Researcher: The target is 3-oxoacyl-ACP reductase from Pseudomonadota, possibly one domain of it: MIADIRERWGDIDILVNNSGGPPPAPAQGTDGAVWQQQFSVMVASLIQLTDKLLPAMRSRGWGRIITTTSSGVITPIPGLALSNALRMSLLGWSKTLASEVAGDGVTVNVMVPGRIATDRVSQLDAFKAQRENSSAEAVAEKSRQSIPAGRYGEPQEYGAVAAFLASQPASYITGAVIRVDGGLIGAI

The starting design is a 63-residue minibinder: MTDVEKALEKLREKGLDLMVAILEEIAKKGGIEDVELIDLSPEKDTILIPTDVNKDQDLMKDN

How does it sit?

Modeller: The structures, and every verdict on whether binding rises, falls or holds, are computed rather than measured. The binder's second strand pairs with a target strand, with binder I47, I49 and T51 making backbone hydrogen bonds along the stretch from target V16 to D11. Binder L48 nestles among target I12, L15 and L53. The binder's second helix lays L18, M19, I22 and I26 across a largely nonpolar surface that includes target V16, I116, Y158 and A163.

Researcher: What does A21S+L48F do?

Modeller: Predicted affinity decreases, so the starting design remains the running best. On the helix, serine touches target P155 as alanine does. On the strand, phenylalanine reaches target I5 but gives up target L53. The ring may fit this patch less well than leucine, though the two edits cannot be separated.

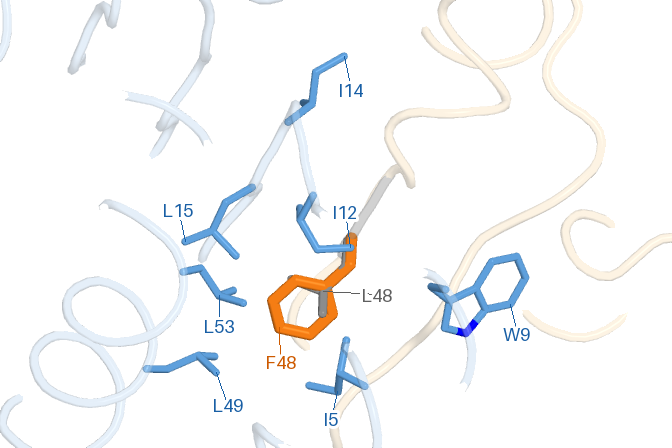
L48F near target I5, I12, L15 and L53, with the old side chain gray, the new one orange and target residues blue. Only one of the repeated predictions is pictured each time, with dashes for its possible hydrogen bonds; some don't hold up in repeat predictions, and the text doesn't count them.

Researcher: And L18H+E25D, both on the second helix?

Modeller: Predicted affinity decreases sharply, and the mutant cannot be placed reliably on the target. In the running best, L18 lies against target P113, I116, T118 and Y158, and E25 against target Q156, G159 and A160. Polar histidine may suit that greasy site poorly, and aspartate is shorter and less favorable in helices, but there are no new contacts to confirm either idea.

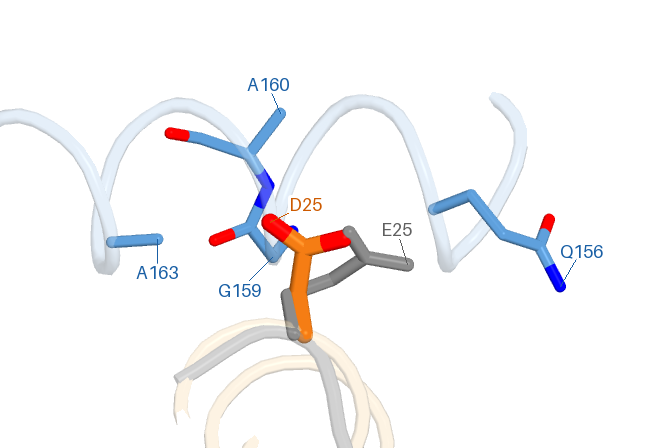
E25D with target Q156, G159, A160 and A163.

Researcher: What about I22V+L48I?

Modeller: Predicted affinity is about unchanged, and neither edit is kept. The smaller valine retains the helix's contacts with target V16, Y158 and A162. Isoleucine on the strand holds target I12 and L53 while losing target L15. Both sites seem to tolerate a similar aliphatic side chain.

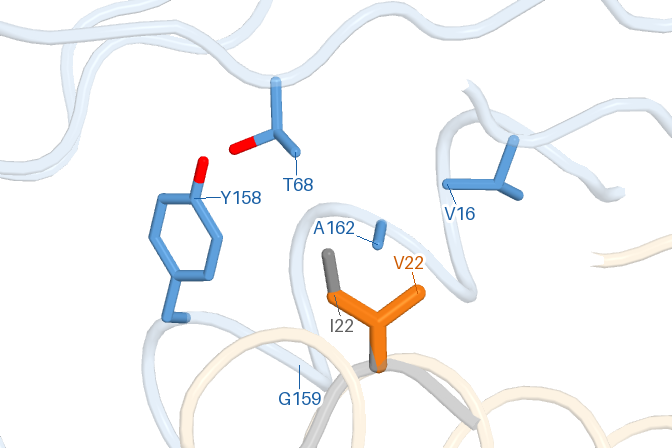
I22V with target V16, Y158 and A162.

Researcher: How does E36Y+L48E fare?

Modeller: There is a large decrease in predicted affinity, and the binder sits differently. E36, on its first strand, loses a salt bridge to target R8. The new tyrosine occupies the patch of target I12, L15 and L53, while glutamate at binder position 48 finds no lasting partner. A charge is probably unwelcome on that nonpolar patch, although either edit could drive the rearrangement.

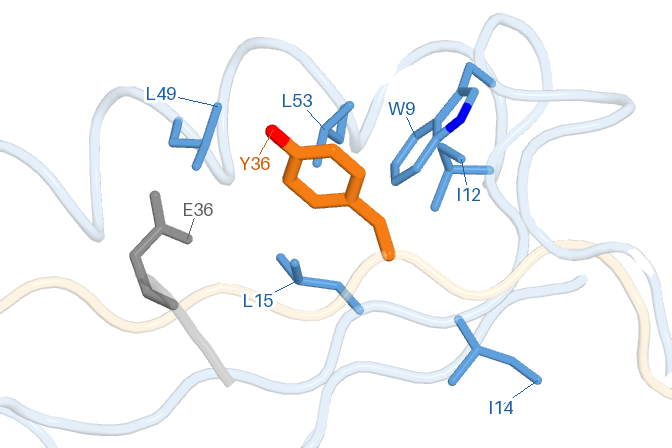
E36Y near target I12, L15 and L53, with the old binder laid onto the new pose.

Researcher: What happens with D17N+K44Y?

Modeller: Predicted affinity holds roughly steady, so the running best stays. Asparagine on the helix still touches target T118 but lacks aspartate's hydrogen bond to the backbone of target R120. In the binder's loop, tyrosine trades lysine's hydrogen bonds to the backbone of target V41 and M42 for packing against them and target S19. Gains and losses may cancel.

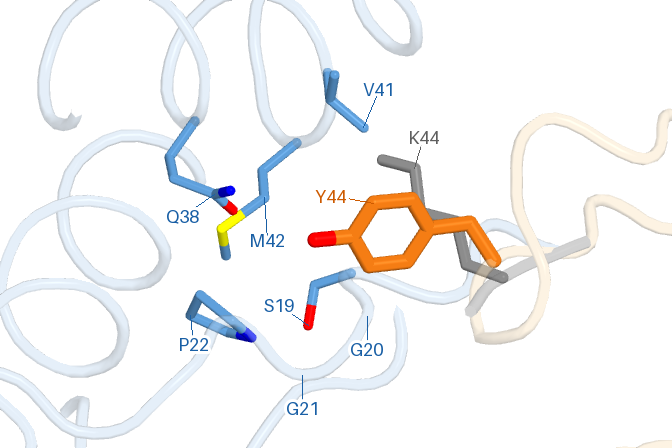
K44Y with target S19, G20, V41 and M42.

Researcher: And D34E+K44T?

Modeller: Predicted affinity increases, making this mutant the running best. On the first strand, D34 has no lasting contact, whereas the longer glutamate reaches target W9. Threonine keeps a hydrogen bond to the backbone of target V41 and meets target L46. Nearby, binder E43 gains backbone pairing with target G20. A compact residue may let the loop settle closer, but neither edit is tested alone.

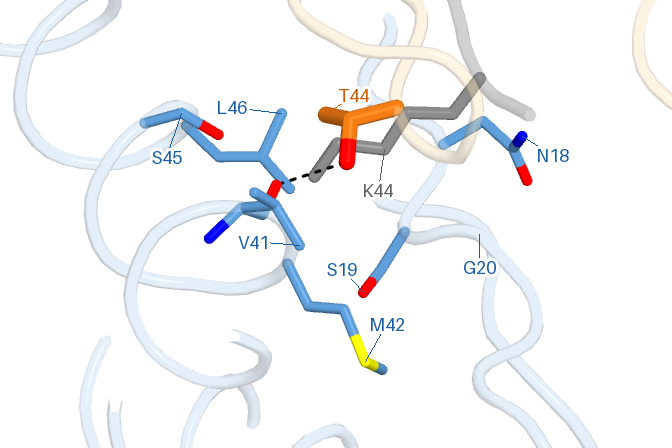
K44T with target G20, V41, M42 and L46.

Researcher: On that background, what does L48A+P50L do?

Modeller: It increases predicted affinity, and both strand edits are carried forward. The binder shifts, and alanine only grazes the target where L48 had engaged target I5, I12, L15 and L53. Leucine at binder position 50 keeps proline's contacts with target W9 and I12 and adds target L15 and L53. The patch thus receives a leucine from a different position. Replacing proline also frees a backbone NH, which may favor a regular strand, and the edits may work together.

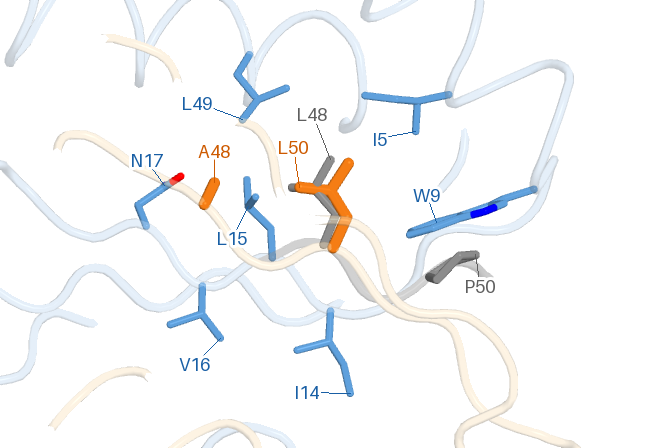
L48A+P50L near target W9, L15, V16 and L49, with the old binder laid onto the new pose.

Researcher: What comes of G15Q+A21Y?

Modeller: Predicted affinity decreases, and both edits are dropped. Binder G15, in a loop, hydrogen-bonds through its backbone to target R120, while glutamine makes no lasting contact. Binder D45 also loses its salt bridge to that arginine. On the helix, tyrosine adds target Q156 to alanine's contact with target P155. Losing glycine's flexibility or accommodating the bulky ring could each be the cost.

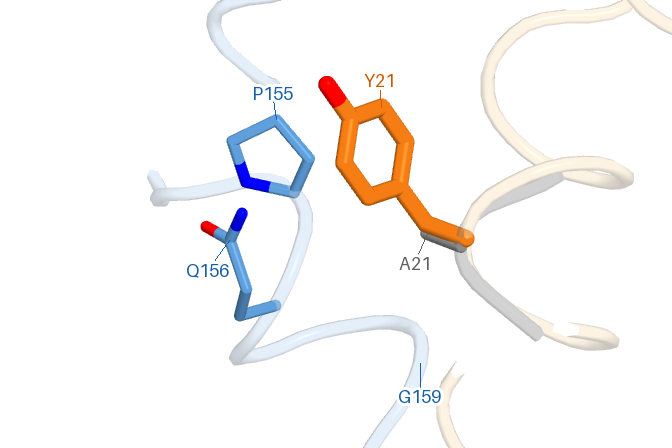
A21Y with target P155, Q156 and G159.

Researcher: How about E25K+K61H?

Modeller: Little changes in predicted affinity, and the running best stands. Lysine lies against target G159 and A160 as glutamate does, and adds target Q156, suggesting that this helix position needs no particular charge. In the binder's tail, histidine brushes target P169 instead of target W62 and Q168.

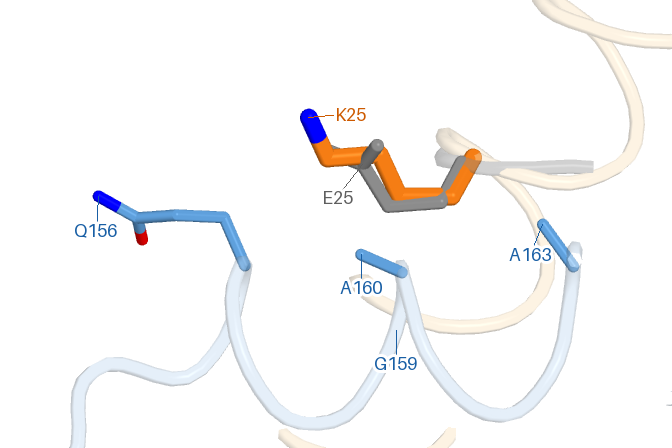
E25K with target Q156, G159 and A160.

Researcher: And S41D+T51I?

Modeller: This mutant increases predicted affinity and becomes the running best. Aspartate on the first strand touches target V41, as serine does. Binder T51, which paired with target D11 at the start, has already moved along to target D13 and I14, and isoleucine keeps those backbone bonds and the packing against target I14. Elsewhere, binder T44 and T46 gain contact with target M42, while binder D45 loses its salt bridge. Isoleucine favors strands and may better match its nonpolar neighbor, but the contacts do not clearly explain the gain.

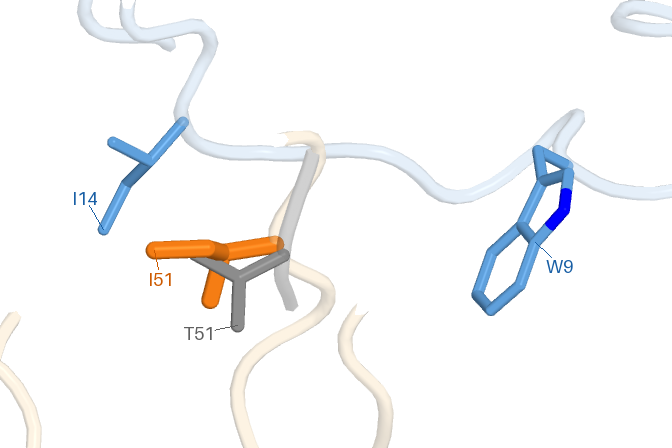
T51I with target W9 and I14.

Researcher: What does D17E+I47V give?

Modeller: Predicted affinity stays about level, so neither edit is adopted. Glutamate on the helix keeps the contact with target T118 and the hydrogen bond to the backbone of target D119. It also leans on that aspartate, but the like charges remain close. Valine preserves the strand's pairing and packing with target N18.

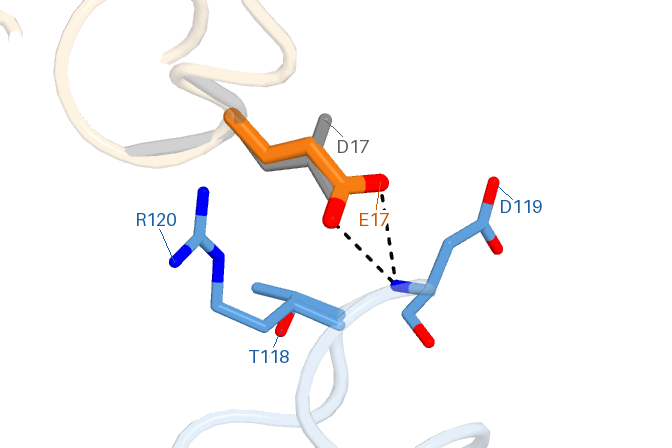
D17E with target T118, D119 and R120.

Researcher: And I47V+D62N?

Modeller: There is no appreciable change in predicted affinity, and the running best is retained. Valine again stands in for isoleucine at target N18, plausibly because backbone pairing does not need the extra carbon. In the tail, asparagine loses aspartate's faint contacts with target Q168 and P169.

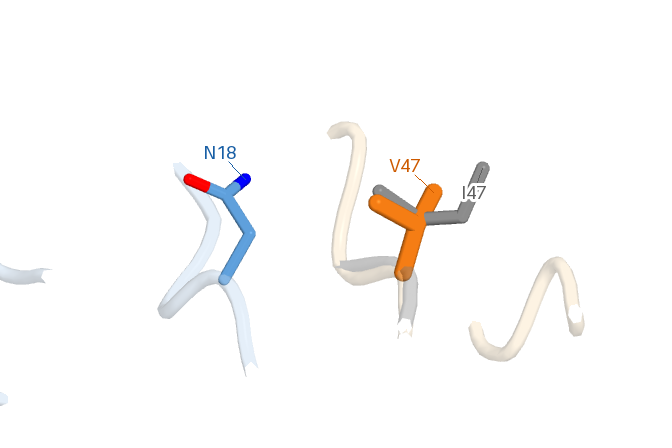
I47V with target N18.

Researcher: What about E36S+D52M?

Modeller: Predicted affinity is much the same, and the pair is set aside. Serine touches target I5 in place of glutamate's contacts with target R8 and W9, but binder E34 takes over the salt bridge to the arginine, which may compensate. Methionine on the second strand keeps contact with target D11, adds target R8 and removes a negative charge near target D13, without a net benefit for the mutant.

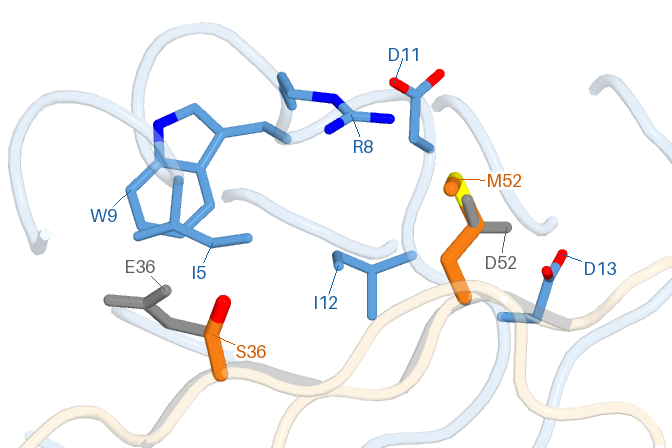
E36S+D52M with target I5, R8, W9, D11 and D13.

Researcher: How does D17E+D52E compare?

Modeller: It leaves predicted affinity about where it is, and is not carried forward. Both side chains lengthen but stay acidic. Binder E17 remains near target D119, and binder E52 has target D11 instead of target D13 as its like-charged neighbor, so any repulsion probably persists.

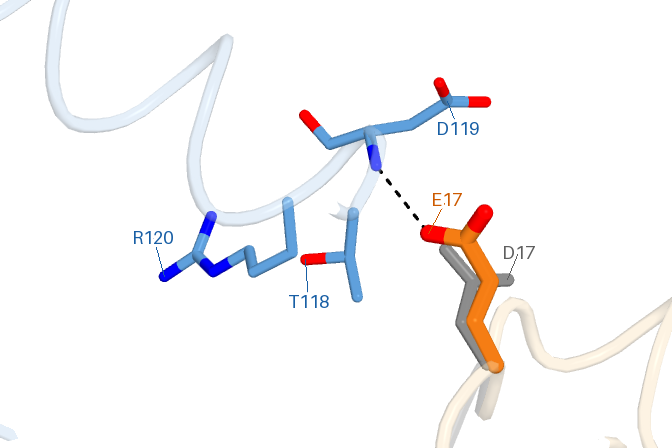
D17E beside target T118, D119 and R120.

Researcher: And D45G+D62N?

Modeller: Predicted affinity is essentially unchanged, so the running best remains. Glycine keeps the strand's hydrogen bond to target N18, which comes from the backbone and so presumably needs no side chain. Asparagine in the tail skims target P169 and leaves target Q168.

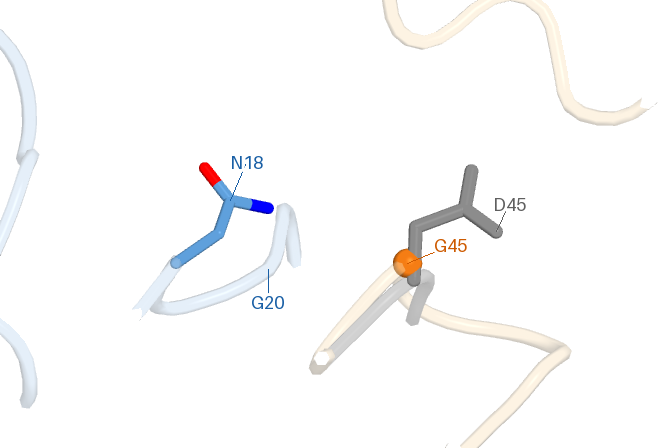
D45G with target N18 and G20.

Researcher: Which design is best overall?

Modeller: The one carrying D34E+S41D+K44T+L48A+P50L+T51I, with a confidently modelled interface and a large increase in predicted affinity over the start: MTDVEKALEKLREKGLDLMVAILEEIAKKGGIEEVELIDLDPETDTIAILIDVNKDQDLMKDN

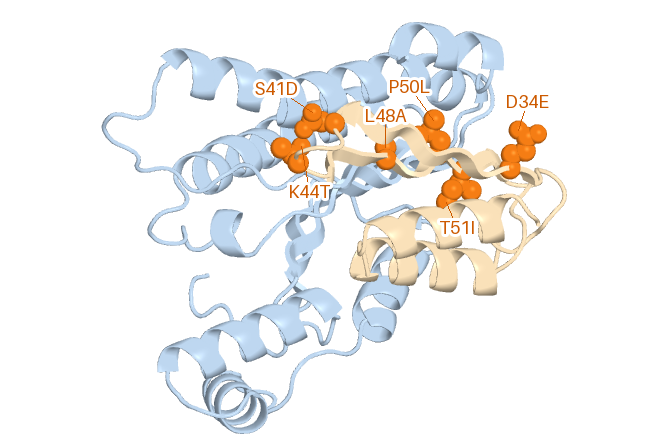
The whole final complex, with the target pale blue, the binder pale orange and side chains that differ from the start as orange spheres.

Researcher: What does this target want from a binder?

Modeller: The predictions favor a paired strand beside a nonpolar helix face. Binder I47, I49 and I51 pair with the target backbone from N18 to D13, and binder L50 supplies an aliphatic side chain to target I5, I12, L15 and L53. On the helix, binder L18, M19, I22 and I26 cover the surface around target V16, Y158 and A163. Valine appears tolerated at binder positions 22 and 47. The favored design also has a compact T44 in its loop, a small A48 accompanying L50, and glutamates near target R8 and W9.

The predictions argue against polar residues at binder position 18, a charge or ring in place of the leucine facing target L53, and replacing binder G15 while enlarging A21. Each warning rests on paired edits, so individual blame is uncertain. Changing the binder's tail or lengthening acids beside target acids brings no predicted gain.